Client: A phenylalanine on one of the target's helices lies among several binder side chains at this site. The target is the bacteriophage T5 Orf172 DNA-binding domain-containing protein from Pricia antarctica, and the binder is a nanobody.

Target: MPVNDGYVYLVKLPFRNLYKIGRTQYPEVRLKGHVAGSEMLACALCPDYKTVERDLRNRYKSKLVKGREWFNLSVSQIKEVISFLNAGALDMDLLNKIAIIRKQWELIDTFLLSIQIKQRRHYSAMD

Starting nanobody: QVQLQESGGGLVQAGGSLRLSCAASGNISSIYLVGWYRQAPGKEREFVAAIYRNGGTIYADSVKGRFTISRDNAKNTVYLQMNSLKPEDTAVYYCASNFGSYWGQGTQVTVSS

This is the structural model for those sequences.
């Protein structure tokens, strides 16, 4: 496997309108290292992945909120990042694993709501 | 350093077609993605289409089915075939390397009704 290959991803925090653009060689491990309820919206195998991540962060630098990796992206910007990542490379086995992890997080989030009020965040399928 | 040169813009009637070209020179090996963007008067620059070195393509919803991006590696050139043009497609069109590391100077496309 080429040494410069790796994954670039987009993660949403569960309680805030904050999005992380990041990179990893181990996306399943990396997802588990995020706050419970985090959602990996896209994850793509990219050649030259360190450069791709840097360039994506620079593209949205006017939206940077925290550190060098957390952004307050608009709905159109979220869709744009997902489109760029999905067009670069698709790994159907990884996408299936991400979908399973997302379902597990949704179940945990629903459970917390049934015991206590969900953090006043509510989104329908807008945009 | 990368240099990008757009060409192929012009005036065309609605329903017509144009083909834009973006010729790249300089450090070509550093380019993994070439994209087309456009800016109409009074509007923000917006994404149109892009092509990865591996052949993956992305299109904005507003141009899907009408525009086709392609590349000719022998000429280091990316093309944007624009069909079924609408007055709303009137803009200055720019090509850019990667996610905006280098930009061309732009080429005007004007679509008359």
């Amino acid at each position: 496997m080429p040494v410069n290959d790796g994954y670039v991803y987009l993660v949403k925090l569960p309680f805030r309108n904050l999005y992380k653009i990041g990179r990893t060689q181990y996306p399943e491990v990396r997802l588990k290292g995020h706050v419970a309820g985090s959602e990996m919206l896209a994850c793509a195998l990219c050649p030259d992945y360190k450069t791709v991540e840097r360039d994506l962060r620079n593209r949205y630098k006017s939206k940077l909120v925290k550190g060098r990796e957390w952004f307050n992206l608009s709905v159109s910007q979220i869709k744009e990042v997902i489109s760029f990542l999905n067009a670069g490379a698709l790994d159907m086995d990884l996408l299936n694993k991400i979908a399973i992890i997302r379902k597990q997080w949704e179940l945990i989030d629903t459970f917390l709501l049934s015991i206590q009020i969900k953090q006043r965040r509510h989104y329908s399928a807008m945009d | 350093q990368v240099q990008l040169q757009e060409s192929g813009g012009g005036l065309v009637q609605a329903g017509g077609s144009l083909r834009l070209s973006c010729a790249a020179s300089g450090n070509i090996s550093s380019i993994y993605l070439v994209g087309w963007y456009r800016q109409a008067p009074g509007k923000e620059r917006e994404f149109v289409a892009a092509i990865y070195r591996n052949g993956g393509t992305i299109y904005a919803d507003s141009v899907k089915g009408r525009f086709t991006i392609s590349r000719d590696n022998a000429k280091n050139t990316v093309y944007l075939q624009m069909n079924s043009l609408k007055p709303e497609d009137t803009a200055v069109y720019y090509c850019a390397s990667n996610f905006g590391s280098y930009w061309g100077q732009g080429t005007q496309v004007t679509v008359s009704s």

How do they meet?

Consultant: Numbering sequentially along each chain, without an antibody scheme, that residue is the target's Phe84. The binder's Leu33, Phe47, Ile58 and Phe99 rest against it, and its Tyr52 hydrogen-bonds to the Phe84 backbone. The target's charged Asp55 and Arg59 also take part. Every structure and outcome here comes from computation, with no laboratory measurement behind it.

Client: The first trial changes the binder's Tyr32 to Ile in CDR1 and Ile58 to Leu in CDR2. Tyr32 touches target Val52 and hydrogen-bonds to Asp55, while Ile58 lies against target Ser83, Phe84 and Ala87. Is this a predicted gain-of-binding variant?

Consultant: Yes, it is predicted to gain binding and becomes the running best. Ile32 meets target Asp48, Thr51 and Val52, and Leu58 keeps the same partners. Binder Asn98 now hydrogen-bonds to target Asp55, binder Phe99 reaches target Val52, and binder Leu33 leaves Phe84. The overall fit may be better, but neither mutation can be credited alone.

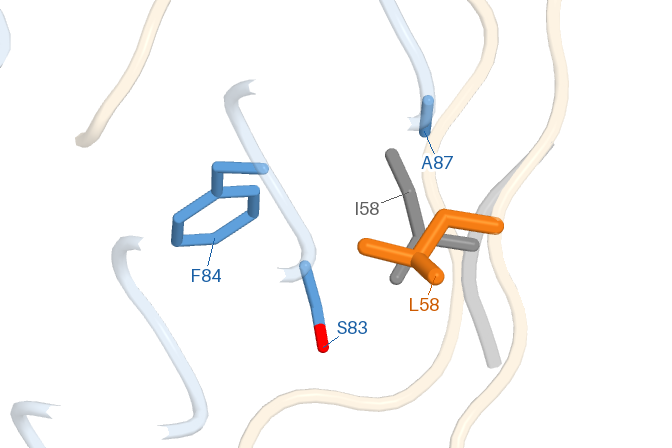
Ile58 to Leu, with the old side chain gray, the new one orange, and target Ser83, Phe84 and Ala87 blue. The close-ups each come from a single predicted structure, whose polar contacts are dashed; the text goes by what most predictions agree on, which may be fewer bonds.

Client: In CDR2, Arg53 forms a salt bridge with target Asp48, and Asn54 hydrogen-bonds to the target's Gly88 backbone. After Arg53 to Ser and Asn54 to Ile, is the binder expected to attach better?

Consultant: No, it is expected to attach far less well. No reliable pose emerges. Removing two polar links at once is a plausible cause, though their shares cannot be separated.

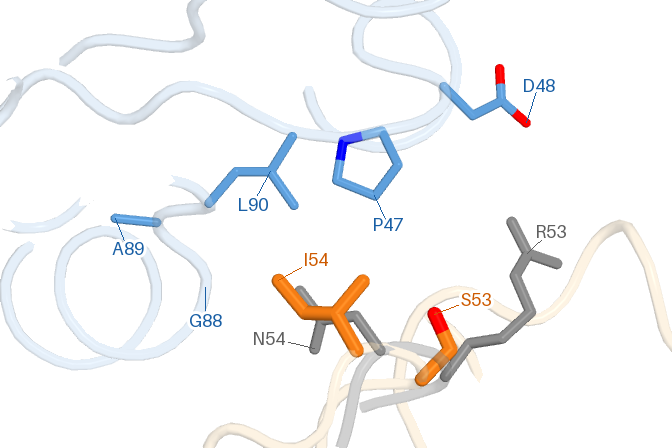
Arg53 to Ser and Asn54 to Ile, with target Pro47, Asp48, Gly88, Ala89 and Leu90.

Client: Leu58 rests on target Ser83, Phe84 and Ala87. What happens to predicted binding with Leu58 to Val?

Consultant: Predicted binding drops sharply. Valine touches the same residues, so the contacts alone do not explain it. Its shorter side chain may fill the space less snugly.

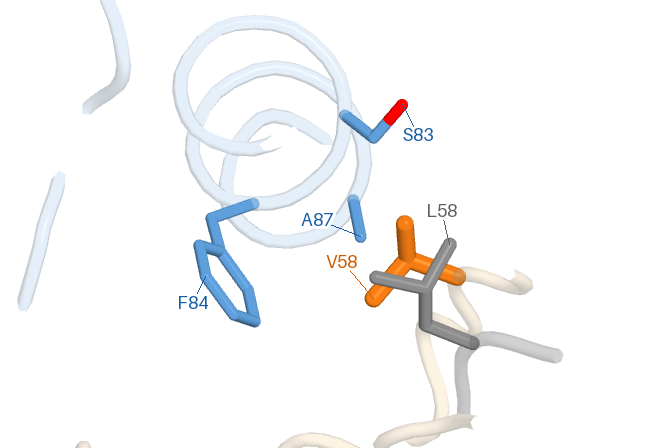
Leu58 to Val beside target Ser83, Phe84 and Ala87.

Client: With Leu58 to Tyr, on that same patch, does the modelled binder still hold on as well as the running best?

Consultant: No, it is modelled to hold far less well, and its placement becomes uncertain. A large ring with a hydroxyl may not fit where leucine does.

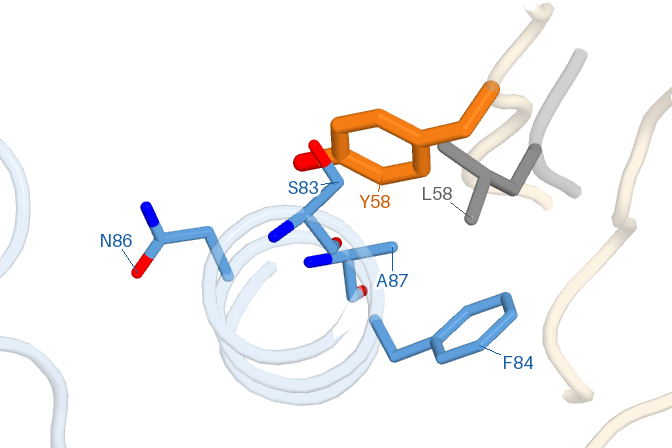
Leu58 to Tyr with target Ser83, Phe84, Asn86 and Ala87.

Client: Asn54 to Phe replaces the amide that bonds to the target's Gly88 backbone. Is that favourable for predicted binding?

Consultant: No, the prediction is strongly unfavourable. The ring reaches target Pro47 and Leu90, but the hydrogen bond goes, and binder Leu58 loses target Ala87. New hydrophobic contact apparently cannot replace that polar link.

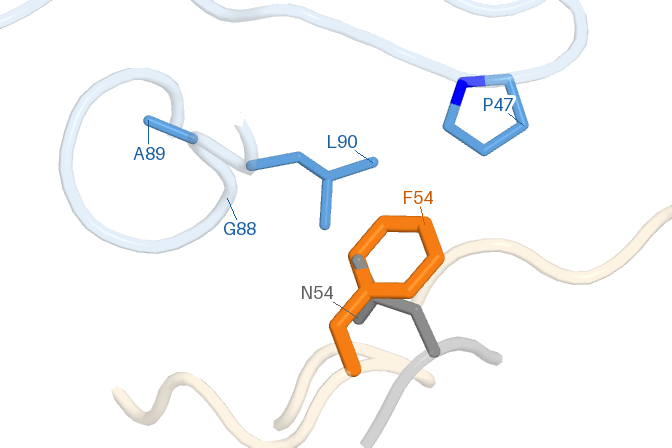
Asn54 to Phe near target Pro47, Gly88, Ala89 and Leu90.

Client: Ile32 touches target Asp48, Thr51 and Val52. Tyr52, in CDR2, bonds to the target's Phe84 backbone and lies against Ala87 and Gly88. Is the target predicted to be bound less tightly after Ile32 to Phe and Tyr52 to Phe?

Consultant: Yes, much less tightly in the prediction. Phe32 meets target Pro47, Val52 and Gly88. Phe52 keeps its neighbours but has no hydroxyl for the hydrogen bond. Either change could be responsible, and a new bond from binder Asn54 to the target's Ala89 backbone does not compensate.

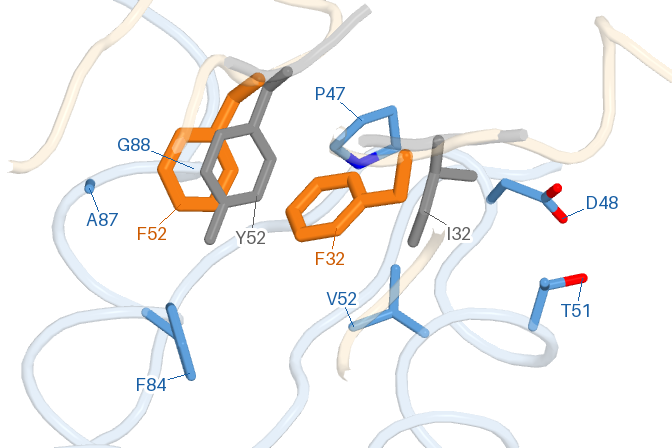
Ile32 to Phe and Tyr52 to Phe, with target Pro47, Asp48, Thr51, Val52, Phe84, Ala87 and Gly88.

Client: Should Leu58 to Phe, at the contact with target Ser83, Phe84 and Ala87, count as a predicted gain in binding?

Consultant: No, it is a large predicted loss, with no dependable pose. Since tyrosine fares similarly, the trouble is probably the ring's bulk more than the hydroxyl.

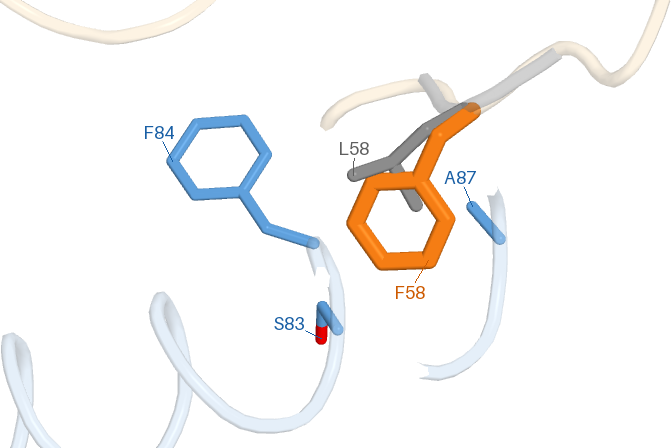
Leu58 to Phe, laid onto the earlier design's pose, with target Ser83, Phe84 and Ala87.

Client: Tyr52 to Lys replaces the ring beside target Ala87 and Gly88 and the hydroxyl bonded to Phe84. Is attachment expected to improve?

Consultant: No, expected attachment is far weaker, and the binder cannot be placed with confidence. A flexible, charged chain probably substitutes poorly for a flat ring holding a hydroxyl in position.

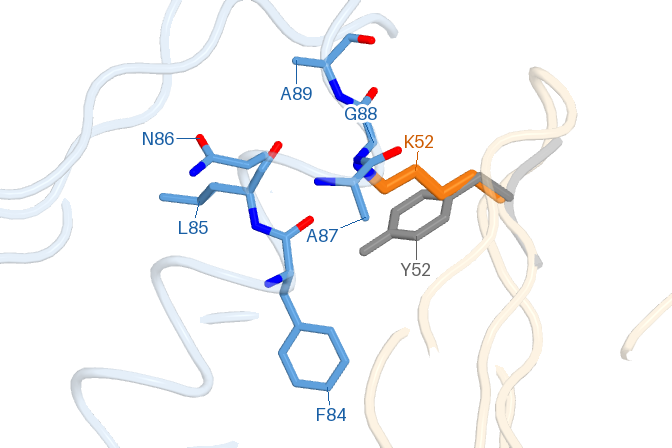
Tyr52 to Lys, overlaid on the earlier pose, with target residues Phe84 through Ala89.

Client: Phe99, in CDR3, touches target Val52, Asp55, Leu56, Arg59 and Phe84, and its backbone bonds to Arg59. Ile32 meets target Asp48, Thr51 and Val52. What happens to computed binding with Ile32 to Leu and Phe99 to Tyr?

Consultant: Computed binding falls steeply, leaving no trustworthy contacts to read. The crowded space around Phe99 may not accept a hydroxyl, or leucine's different branching may fit poorly at position 32.

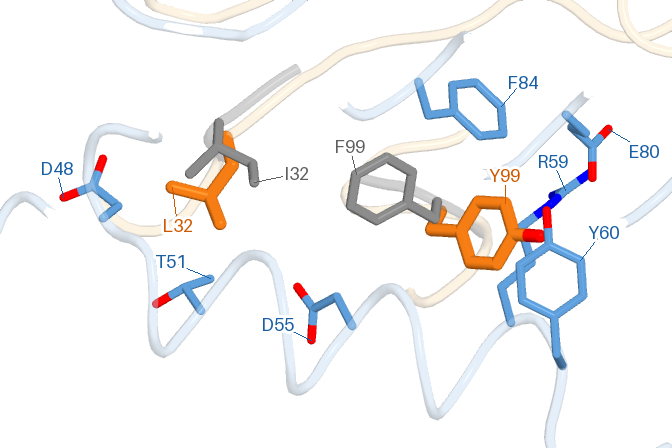
Phe99 to Tyr and Ile32 to Leu, overlaid on the earlier pose, with target residues including Asp48, Thr51, Asp55, Arg59 and Phe84.

Client: With Ile32 to Glu alone, against target Asp48, Thr51 and Val52, is the binder predicted to hold on as well as before?

Consultant: No, its predicted hold is far weaker and its pose unsettled. Glutamate would put a negative charge near target Asp48 while removing a hydrophobic contact, which may explain the loss.

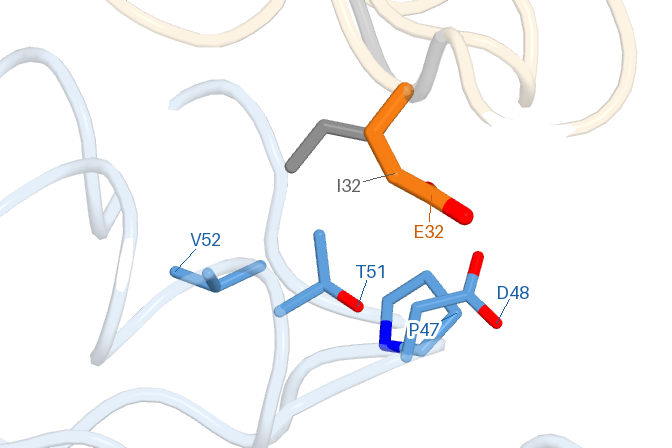
Ile32 to Glu, overlaid on the earlier pose, with target Pro47, Asp48, Thr51 and Val52.

Client: Thr57, in CDR2, only grazes target Ala87. Is Thr57 to Ile favourable for predicted binding?

Consultant: Yes, the prediction is favourable, and the mutation joins the running best. Ile57 also just brushes Ala87, so the contacts offer no explanation. An effect on the loop's shape is one possibility.

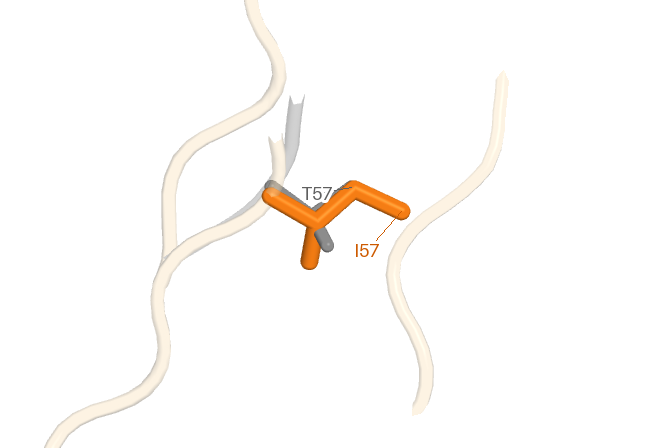
Thr57 to Ile, with no target residue close enough to draw.

Client: Tyr52 still bonds to the target's Phe84 backbone and touches Ala87 and Gly88. Is the target expected to be bound less tightly after Tyr52 to Trp?

Consultant: Yes, it is expected to be bound less tightly. Tryptophan keeps target Ala87 and Gly88 and adds Val52, but the hydrogen bond disappears and binder Leu58 loses Ala87. The larger ring seems to preserve only part of tyrosine's role.

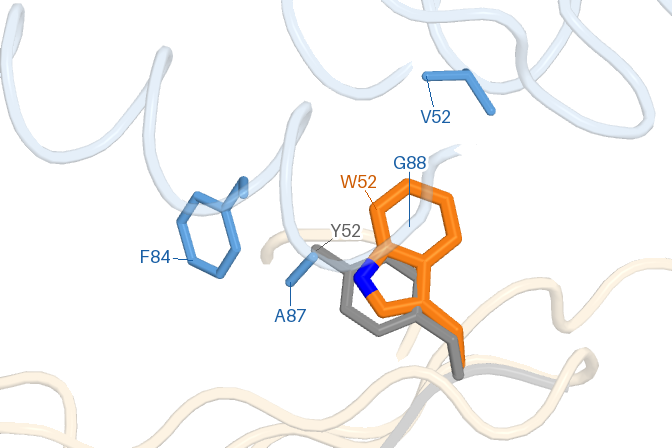
Tyr52 to Trp with target Val52, Phe84, Ala87 and Gly88.

Client: Leu33, in CDR1, has no consistent target contact in the running best. Is Leu33 to Val a predicted gain-of-binding variant?

Consultant: Yes, it gains predicted binding and is carried forward in the running best. Valine makes no consistent contact either, so any benefit is presumably indirect, perhaps in how neighbouring Ile32 is held.

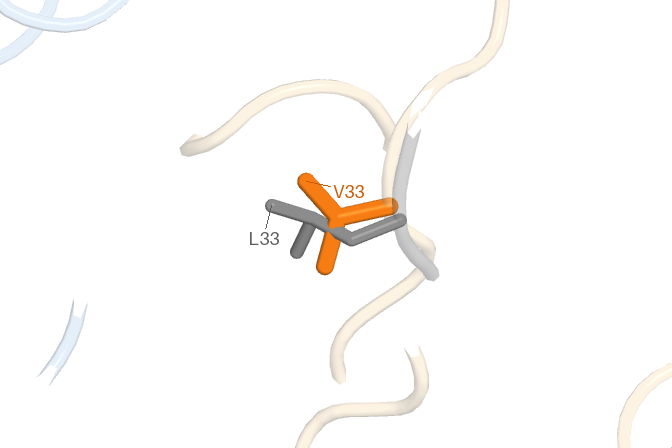
Leu33 to Val, with no target residue near enough to show.

Client: Leu58 lies on target Ser83, Phe84 and Ala87, while Asn98, in CDR3, touches and hydrogen-bonds to target Asp55. After Leu58 to Thr and Asn98 to Lys, does the modelled binder attach better?

Consultant: No, modelled attachment is far poorer, with no convincing pose. Lysine might seem to suit an aspartate, but it may miss asparagine's bonding geometry. Threonine, shaped like the valine already tried at position 58, could also account for the loss.

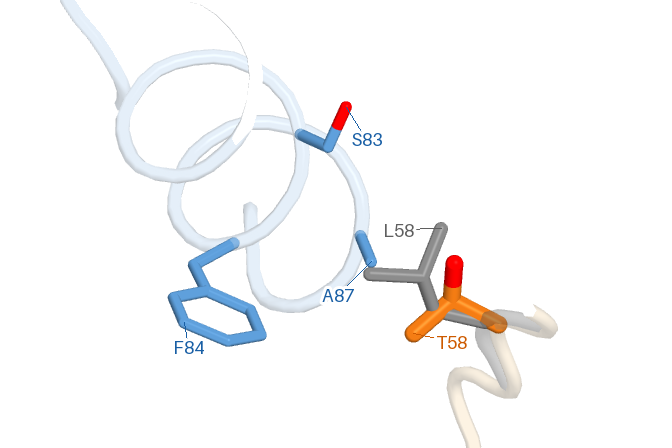
Leu58 to Thr, overlaid on the earlier pose, with target Ser83, Phe84 and Ala87.

Client: Ser101, in CDR3, also hydrogen-bonds to target Asp55. What happens to predicted binding with Ser101 to Gly?

Consultant: It is predicted to go down a long way. Glycine makes no lasting target contact. The missing hydroxyl is the likely cause, although added loop flexibility may contribute.

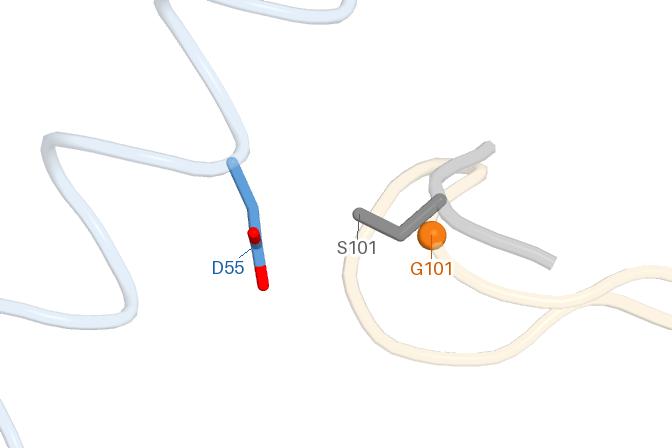
Ser101 to Gly beside target Asp55.

Client: Ile32 contacts target Asp48, Thr51 and Val52, and Asn54 bonds to the target's Gly88 backbone. With Ile32 to Leu and Asn54 to Trp, is the binder expected to hold on as well?

Consultant: No, the expected hold is much weaker, and the arrangement is uncertain. Trading the amide for a ring echoes Asn54 to Phe, but Leu32 has appeared only alongside other mutations, so its share is unknown.

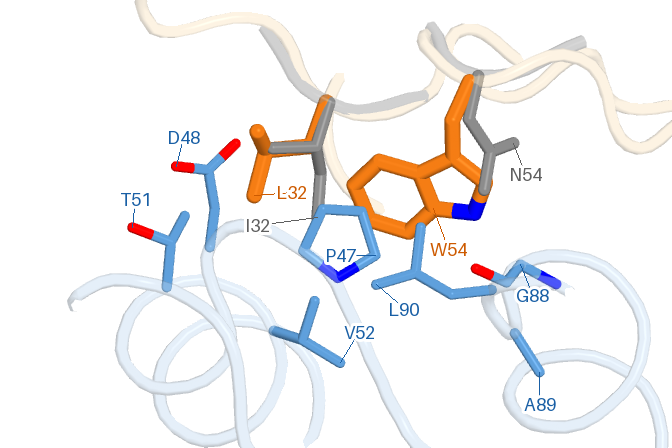
Asn54 to Trp and Ile32 to Leu, overlaid on the earlier pose, with target residues including Asp48, Thr51, Val52, Gly88 and Leu90.

Client: Gly56, in CDR2, lightly brushes target Ala87. Is the target predicted to be bound less tightly after Gly56 to Ser?

Consultant: Yes, far less tightly by prediction. Serine gains a hydrogen bond to the target's Ala87 backbone, but binder Asn54 loses its bond to target Gly88, and binder Phe99 loses target Val52. Glycine may permit a turn that serine distorts.

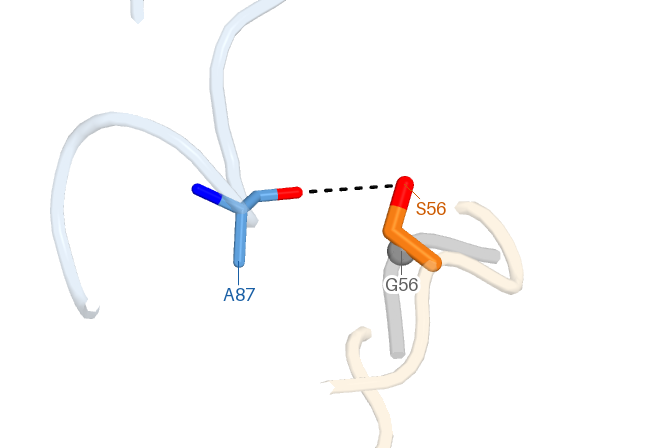
Gly56 to Ser beside target Ala87.

Client: Ser30, in CDR1, makes marginal contact with target Thr51. Should Ser30 to Thr count as a predicted gain in binding?

Consultant: No, predicted binding is about the same, so the running best keeps serine. Threonine finds no steady partner, suggesting that this edge position contributes little with either residue.

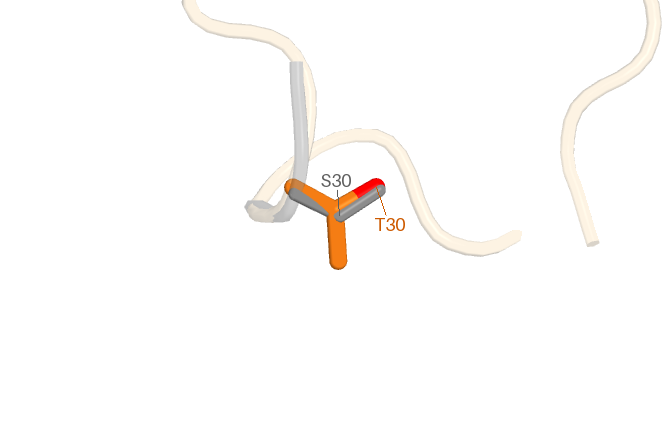
Ser30 to Thr, with no target residue within drawing range.

Client: Which design is best overall, and what does this target want from a binder?

Consultant: The best carries Tyr32 to Ile, Leu33 to Val, Thr57 to Ile and Ile58 to Leu. It is predicted to bind far better than the start, with a confidently modelled interface.

Final nanobody: QVQLQESGGGLVQAGGSLRLSCAASGNISSIIVVGWYRQAPGKEREFVAAIYRNGGILYADSVKGRFTISRDNAKNTVYLQMNSLKPEDTAVYYCASNFGSYWGQGTQVTVSS

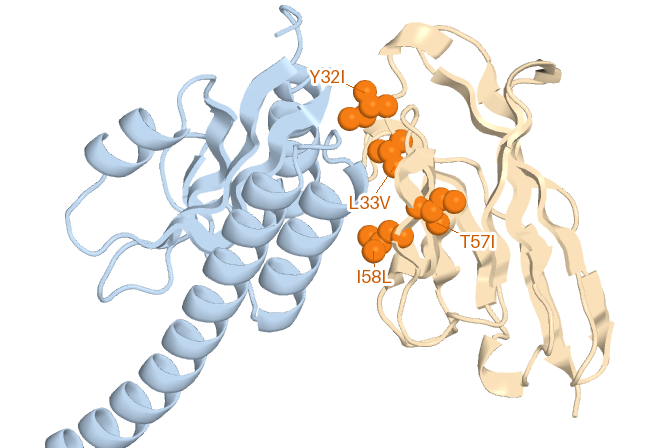
The whole final complex, with the target pale blue, the binder pale orange, and side chains that differ from the start as orange spheres.

Consultant: The predictions favour closely fitted hydrophobic side chains around the target's Phe84, supplied by the binder's Phe47, Leu58 and Phe99. The binder's Ile32 covers target Thr51 and Val52, and its framework Tyr37 rests on target Arg59.

They also favour keeping the surrounding polar links. Binder Tyr52 and Asn54 bond to the target backbone at Phe84 and Gly88, binder Arg53 pairs with target Asp48, and binder Asn98 and Ser101 bond to target Asp55. The case for Arg53, Asn98 and Phe99 is less certain because each changes only in paired mutations, and Tyr37 and Phe47 are untested. Val33 and Ile57 help in the predictions without any evident new contact.

In the binder, the predictions argue against rings or a shorter side chain at position 58, a negative charge at 32, and serine in place of Gly56. They also disfavour giving up the hydrogen bonds at 52, 54 or 101, even where a larger side chain reaches new parts of the target.